# Mutating a minibinder against a DUF1798 family protein

The target is a DUF1798 family protein from Bacillaceae.

Target sequence: MTENHQLMEYTTKLLEAVEYALDTFYKVKESGVDKDFYEIVRPFANQIKELNDKWKEMATEWVQKSKPDYLNKIQINTAADHIEIISIQAFFTQTSKKRFLDSAKSVKYILQTLLDALKNETK

Starting binder: SIKEETQRKIRKVIPAASMSLHIAEQKVKKNERMIAAGIGPGEDAVERERNEKKFATAAKTYDKAKELLRKVDAL

Backbone model:
Amino acid sequence: MTENHQLMEYTTKLLEAVEYALDTFYKVKESGVDKDFYEIVRPFANQIKELNDKWKEMATEWVQKSKPDYLNKIQINTAADHIEIISIQAFFTQTSKKRFLDSAKSVKYILQTLLDALKNETK
Amino acid sequence: SIKEETQRKIRKVIPAASMSLHIAEQKVKKNERMIAAGIGPGEDAVERERNEKKFATAAKTYDKAKELLRKVDAL
């Protein structure tokens, strides 16, 4: 299968990561207990960073080739930045609920928009 | 209370230090990947040392905040 199939896979994995981060955020707020950086946060953030960097590269190439009206390179870069921040902030009780949820919503919109576009191309 | 306010202040340091640790580590890794690929500029060793020092500083801050919070929690 194609480069678009790989991009679909990475986009789906990042959507799952954002959902996991959202779930974690609520659990951390409820428990009031921060997660340890070295044991919990660092391994997760590093794993997501690798996935996110490859996704950003592939998504940027796709946007440059396909030139969709509804998705541009700036939005891809913004989503990648927010994903990186979310992968850290989800684990700490002091994280602003409004800021975190706004960031997660923005990222999910961009990821879902790309995923839908990719699915339509493969039909 | 004074205890709760102190705990809150310390708890703000931990995520800030955690973000600094992540960012510094990623810059070191980026420099290493560029050097390995034969793409990096000649000054990458100096930049790597600077980011390694930033990582070490953030780690000390994180560790101290965690230690301090443990002590305050015990009061």
């Amino acid at each position: 299968m194609t480069e678009n199939h790989q991009l679909m896979e990475y986009t789906t994995k990042l959507l799952e990561a954002v959902e996991y981060a959202l779930d974690t955020f609520y659990k951390v707020k409820e428990s009031g207990v921060d997660k340890d950086f070295y044991e919990i946060v660092r391994p997760f953030a590093n794993q997501i960073k690798e996935l996110n960097d490859k996704w950003k590269e592939m998504a940027t190439e796709w946007v440059q080739k396909s030139k969709p009206d509804y998705l541009n390179k700036i939005q891809i870069n913004t989503a990648a930045d927010h994903i990186e921040i979310i992968s850290i902030q989800a684990f700490f009780t002091q994280t602003s609920k409004k800021r975190f949820l706004d960031s997660a919503k923005s990222v999910k919109y961009i990821l879902q928009t790309l995923l839908d576009a990719l699915k339509n191309e493969t039909k | 209370s004074i205890k709760e306010e102190t705990q809150r202040k310390i708890r703000k340091v931990i995520p800030a230090a955690s973000m600094s640790l992540h960012i510094a580590e990623q810059k070191v890794k980026k420099n290493e990947r560029m050097i390995a690929a034969g793409i990096g500029p000649g000054e990458d060793a100096v930049e790597r040392e600077r980011n390694e020092k930033k990582f070490a500083t953030a780690a000390k801050t994180y560790d101290k905040a965690k230690e301090l919070l443990r002590k305050v929690d015990a009061l």

Every structure and binding outcome here comes from computation rather than experiment.

## Design 1: I23→F

I23, on the binder's first helix, makes no lasting target contact. Next to the starting binder, the I23→F variant is predicted to bind better. F23 rests against target E84, probably because the larger ring reaches farther. Binder Y62 also gains a hydrogen bond to target D36. This design becomes the parent.

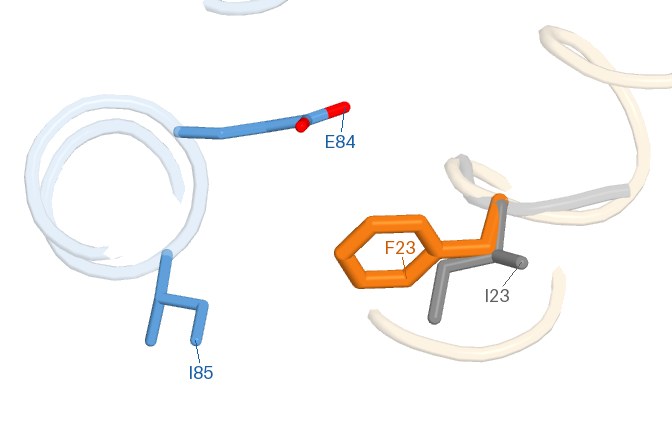
I23→F beside target E84 and I85, with the old side chain gray, the new one orange and target residues blue. Only one of the repeated predictions is pictured each time, with dashes for its possible hydrogen bonds; the text counts only contacts that most of the models share.

## Design 2: E25→Y and A59→T

Binder E25 forms a salt bridge with target R42, while A59, on the second helix, grazes target Y38. Engineered into the parent, these mutations greatly loosen predicted binding. T59 still only grazes Y38, and Y25 touches R42 without complementing its charge. The lost charge pair is a likely cause, though the binder's bonds to target D36 also disappear.

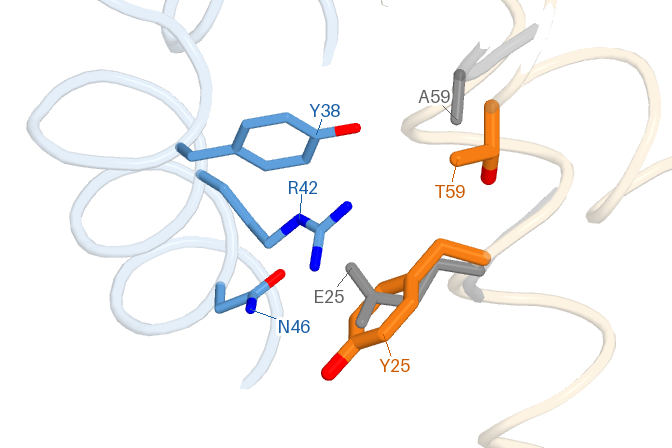
E25→Y and A59→T with target Y38, R42 and N46.

## Design 3: P15→D and E47→S

In the binder, first-helix P15 lies against target F92, while second-helix E47 has no regular partner. The model says the pair strengthens the interface. D15 keeps the F92 contact, S47 stays unengaged, and binder K12 and M19 now reach target Q94 and I85, respectively. Removing proline may regularize the helix, but neither mutation is tested alone. Both carry forward.

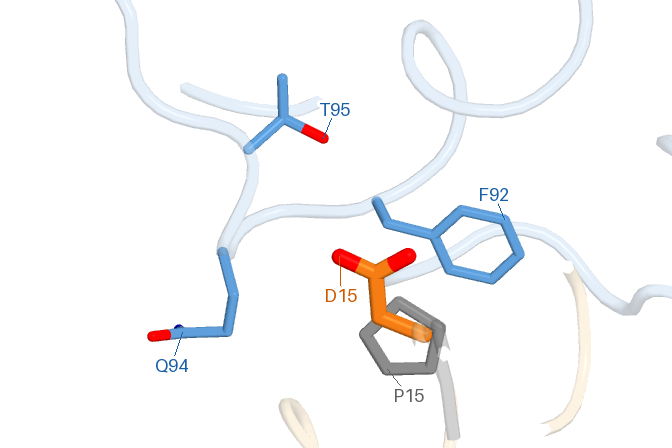
P15→D with target F92, Q94 and T95.

## Design 4: Q26→Y

Binder Q26 hydrogen-bonds to target N46 and leans on target K49. Modeling suggests that, upon Q26→Y, the binder loses much of its affinity. The complex cannot be placed reliably, so the new contacts are unknown. A rigid ring may fit poorly where a flexible amide served.

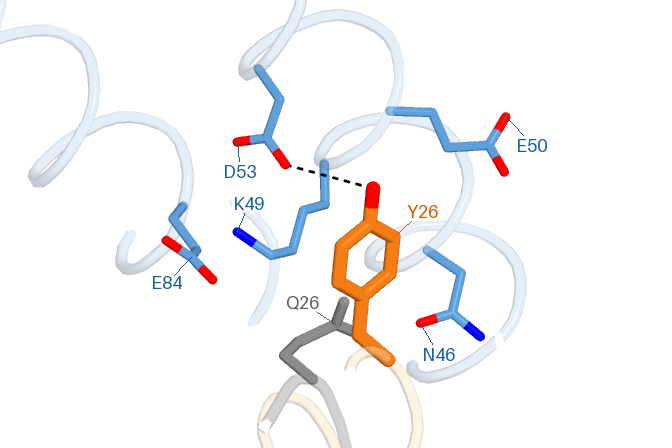
Q26→Y with target N46, K49, E50, D53 and E84.

## Design 5: K29→Y and Y62→R

Binder K29 skims target N46. Binder Y62 nestles against target F37 and Y38, hydrogen-bonding to D36 and the F37 backbone. Swapped into the parent, the changes severely impair predicted binding. The binder docks differently: Y29 is unengaged, and R62 bonds to target D81 and the N77 backbone, near the like charge of target K56. Losing an aromatic anchor plausibly explains the move.

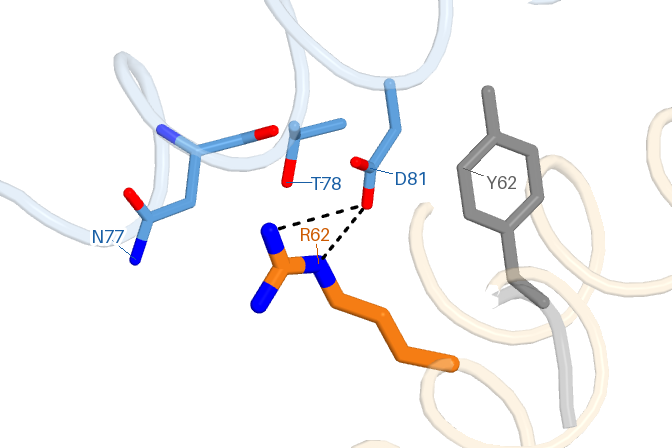
Y62→R with target N77, T78 and D81, the old binder laid onto the new pose.

## Design 6: Q26→I and K29→T

Binder Q26 contacts target N46 and K49, while binder K29 just reaches N46. This variant behaves as a badly compromised binder in the model. No trustworthy arrangement emerges. Isoleucine's side chain cannot hydrogen-bond, which, together with design 4, suggests that glutamine matters here, although K29→T may contribute.

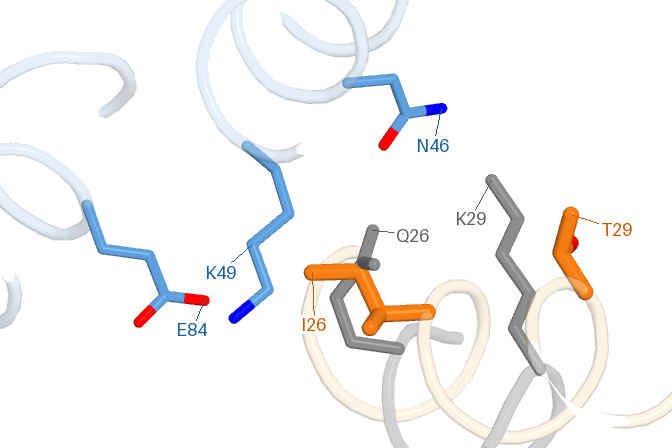
Q26→I and K29→T with target N46, K49 and E84.

## Design 7: H22→M

Binder H22 hydrogen-bonds to target E84 and touches target I88. Compared with the parent, the H22→M variant is predicted to bind far worse. M22 meets target F37, R42, A45 and I88, but the E84 bond is gone, as is binder Q26's bond to target N46. Nonpolar contact apparently cannot replace those polar links.

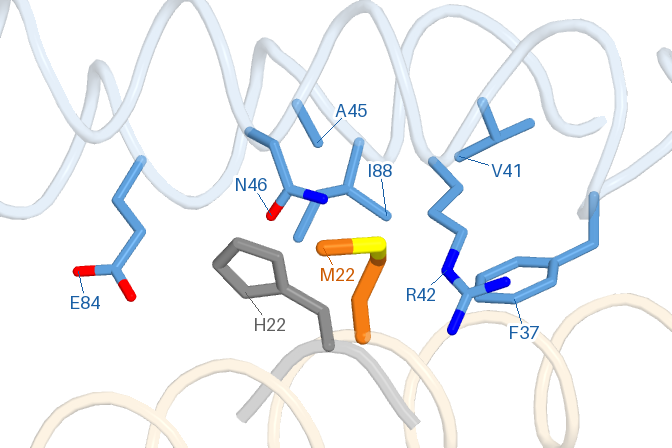
H22→M amid target F37, R42, A45, E84 and I88.

## Design 8: S18→A and L21→M

Binder S18 and L21 both touch target F37, and S18 also meets target F92. Built into the parent, these mutations roughly preserve predicted binding. A18 keeps both contacts, suggesting that the hydroxyl is dispensable, and M21 adds target Y38 without evident gain. The parent stays unchanged.

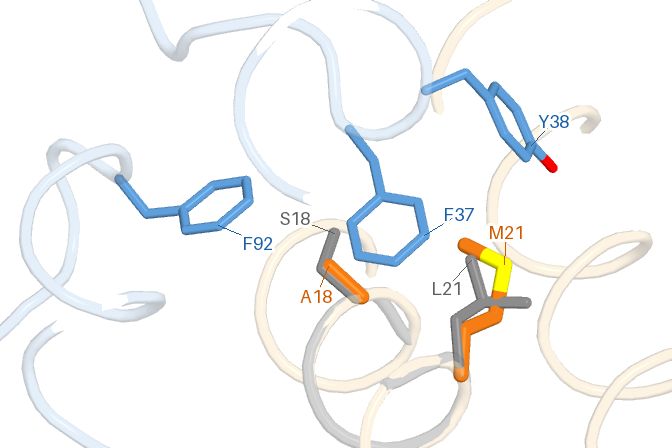
S18→A and L21→M with target F37, Y38 and F92.

## Design 9: A16→S

Binder A16 sits on the first helix without a target partner. The model says A16→S leaves the interface intact. Serine finds no partner either, which probably explains the tolerance, and it is not kept.

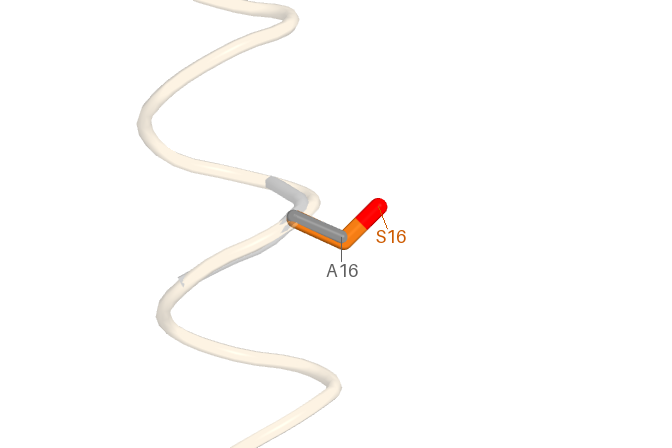
A16→S, with no target residue close enough to draw.

## Design 10: F23→E and E25→L

Binder F23 rests on target E84, and binder E25 pairs with target R42. Modeling suggests a large loss of affinity when both change. No dependable pose results. E23 might repel E84, and L25 cannot form a salt bridge, so either could be responsible.

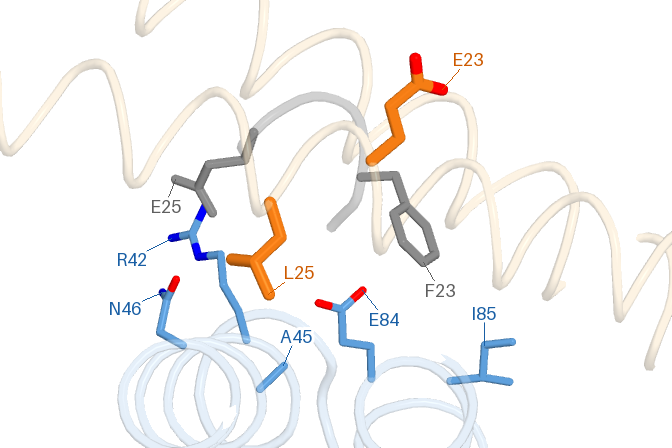
F23→E and E25→L with target R42, A45, N46, E84 and I85.

## Design 11: D15→L and D44→A

Binder D15 lies against target F92, while second-helix D44 has no lasting contact. Introduced into the parent, the changes boost predicted binding. L15 spans target F92 and Q94, binder R8 also reaches Q94, and A44 remains unengaged. Leucine likely suits an aromatic neighbor better than a carboxylate does, though D44→A may share the credit. This becomes the parent.

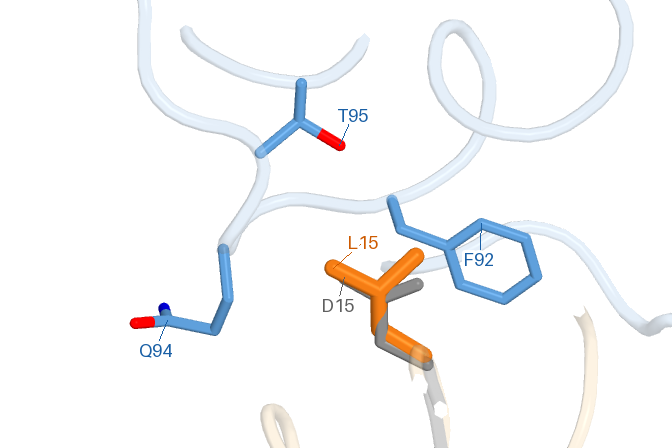
D15→L with target F92, Q94 and T95.

## Design 12: I2→L

I2, near the binder's N-terminus, has no regular target contact. The I2→L variant is modeled as about equivalent to the parent. Leucine likewise seems too distant to matter and is not adopted.

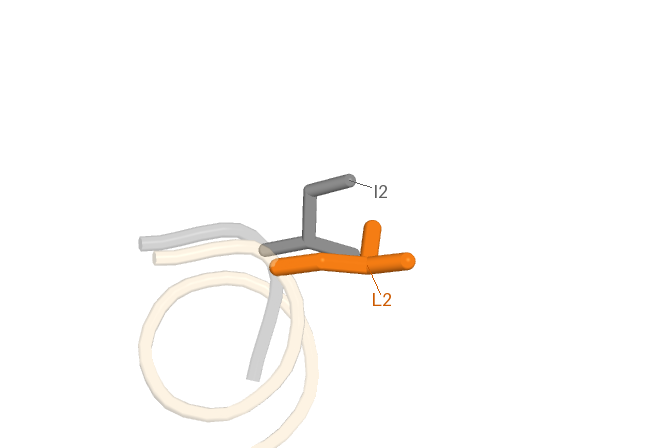
I2→L, with no target residue near enough to show.

## Design 13: R8→T and F55→M

Binder R8 contacts target Q94, and second-helix F55 brushes target Y38 and R42. Next to the parent, this variant is predicted to bind about equally well. T8 only grazes Q94 and M55 loses touch, suggesting that both original contacts are peripheral. Neither mutation is kept.

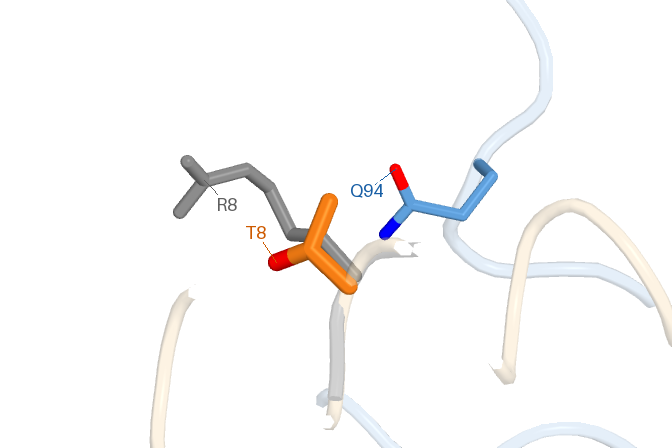
R8→T beside target Q94.

## Design 14: M19→I and H22→R

Binder M19 touches target I85 and I88, while binder H22 meets target A45 and I88 and hydrogen-bonds to E84. Engineered into the parent, the mutations roughly preserve modeled binding. I19 retains only I85. R22 lies against target F37 and I88 and hydrogen-bonds to N46 and the A45 backbone. These bonds may offset losing those from H22 to E84 and binder Q26 to N46, as methionine could not. The parent stands.

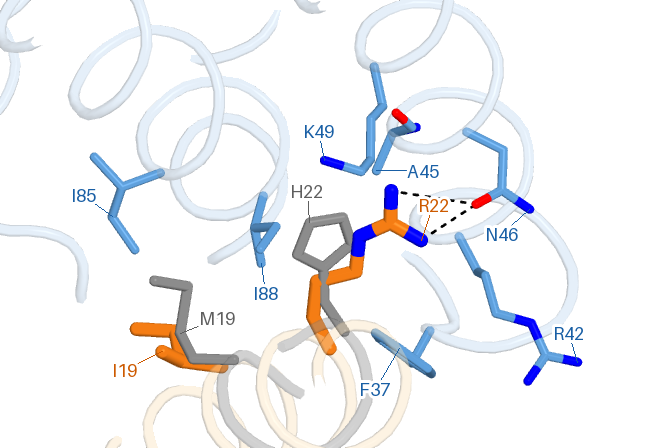
M19→I and H22→R with target F37, A45, N46, I85 and I88.

## Design 15: K12→T

Binder K12 lies along target Q94. According to the model, K12→T leaves the interface about as strong. The shorter threonine scarcely reaches Q94, so this contact probably contributes little. The parent keeps lysine.

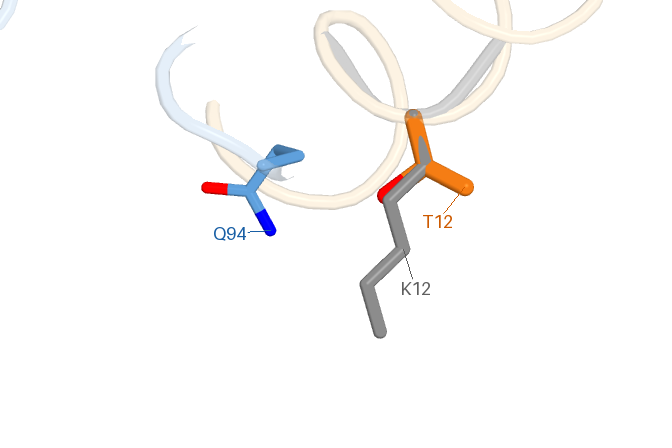
K12→T beside target Q94.

## Design 16: K66→Y

K66, on the binder's second helix, forms a salt bridge with target D36. Modeling suggests that the binder retains its affinity upon K66→Y. Y66 merely brushes target D34 and K35, but binder R11 gains a salt bridge to D34, possibly compensating. The mutation is not carried forward.

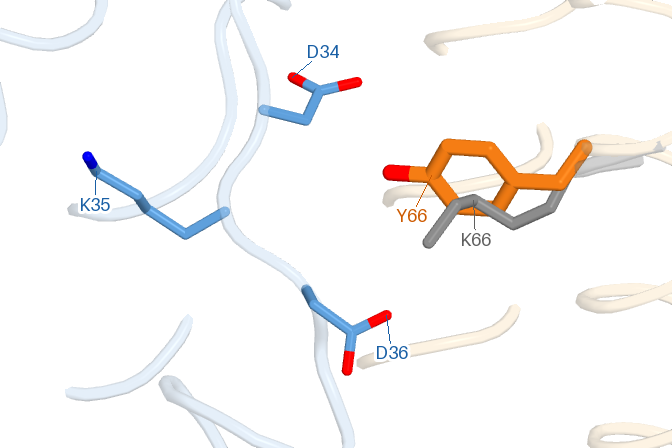
K66→Y with target D34, K35 and D36.

## Design 17: H22→L and D63→V

Binder H22 bonds to target E84 beside A45 and I88, and binder D63 skims target Y38. Swapped into the parent, the changes impair predicted binding. L22 touches target F37, R42, A45 and I88, V63 is unengaged, and binder M19 loses target I85 and I88. As with methionine, lost hydrogen bonding at position 22 is a likely cause, though D63→V is not tested separately.

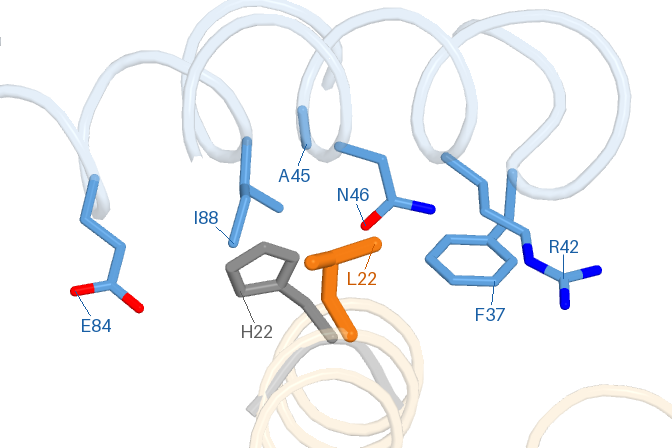
H22→L amid target F37, R42, A45, E84 and I88.

## What this target wants from a binder

Design 11 is the best overall and is predicted to bind far better than the start. It carries I23→F, P15→L (by way of aspartate), E47→S and D44→A.

Final binder: SIKEETQRKIRKVILAASMSLHFAEQKVKKNERMIAAGIGPGEAAVSRERNEKKFATAAKTYDKAKELLRKVDAL

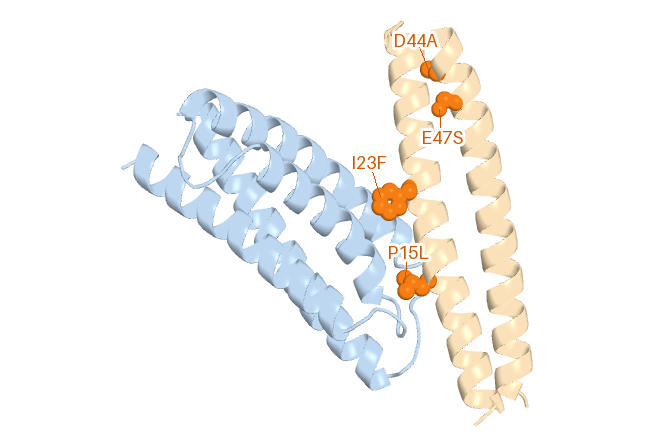
The final complex, with the target pale blue, the binder pale orange and side chains that differ from the start as orange spheres.

The predictions favor a first helix that covers target F37, I85, I88 and F92 with mostly nonpolar side chains: binder I14, L15, M19 and L21, around a small serine or alanine at 18. They prefer phenylalanine to isoleucine at binder position 23. Designs with leucine at 15 outrank those with aspartate or proline, although each step there came with a second mutation.

They also favor specific polar partners on the binder: a hydrogen-bonding side chain at 22 (histidine, or arginine alongside I19), glutamate at 25 for target R42, and glutamine at 26 for target N46. On the second helix, tyrosine at 62 appears to anchor the target's D36–Y38 loop.

The changes to avoid, by these predictions, are nonpolar residues at binder position 22, bulky or nonpolar replacements at 26 and, on evidence from paired mutations only, losing the charge at 25 or the ring at 62. Binder positions 2, 8, 12, 16, 55 and 66 tolerate the substitutions tried.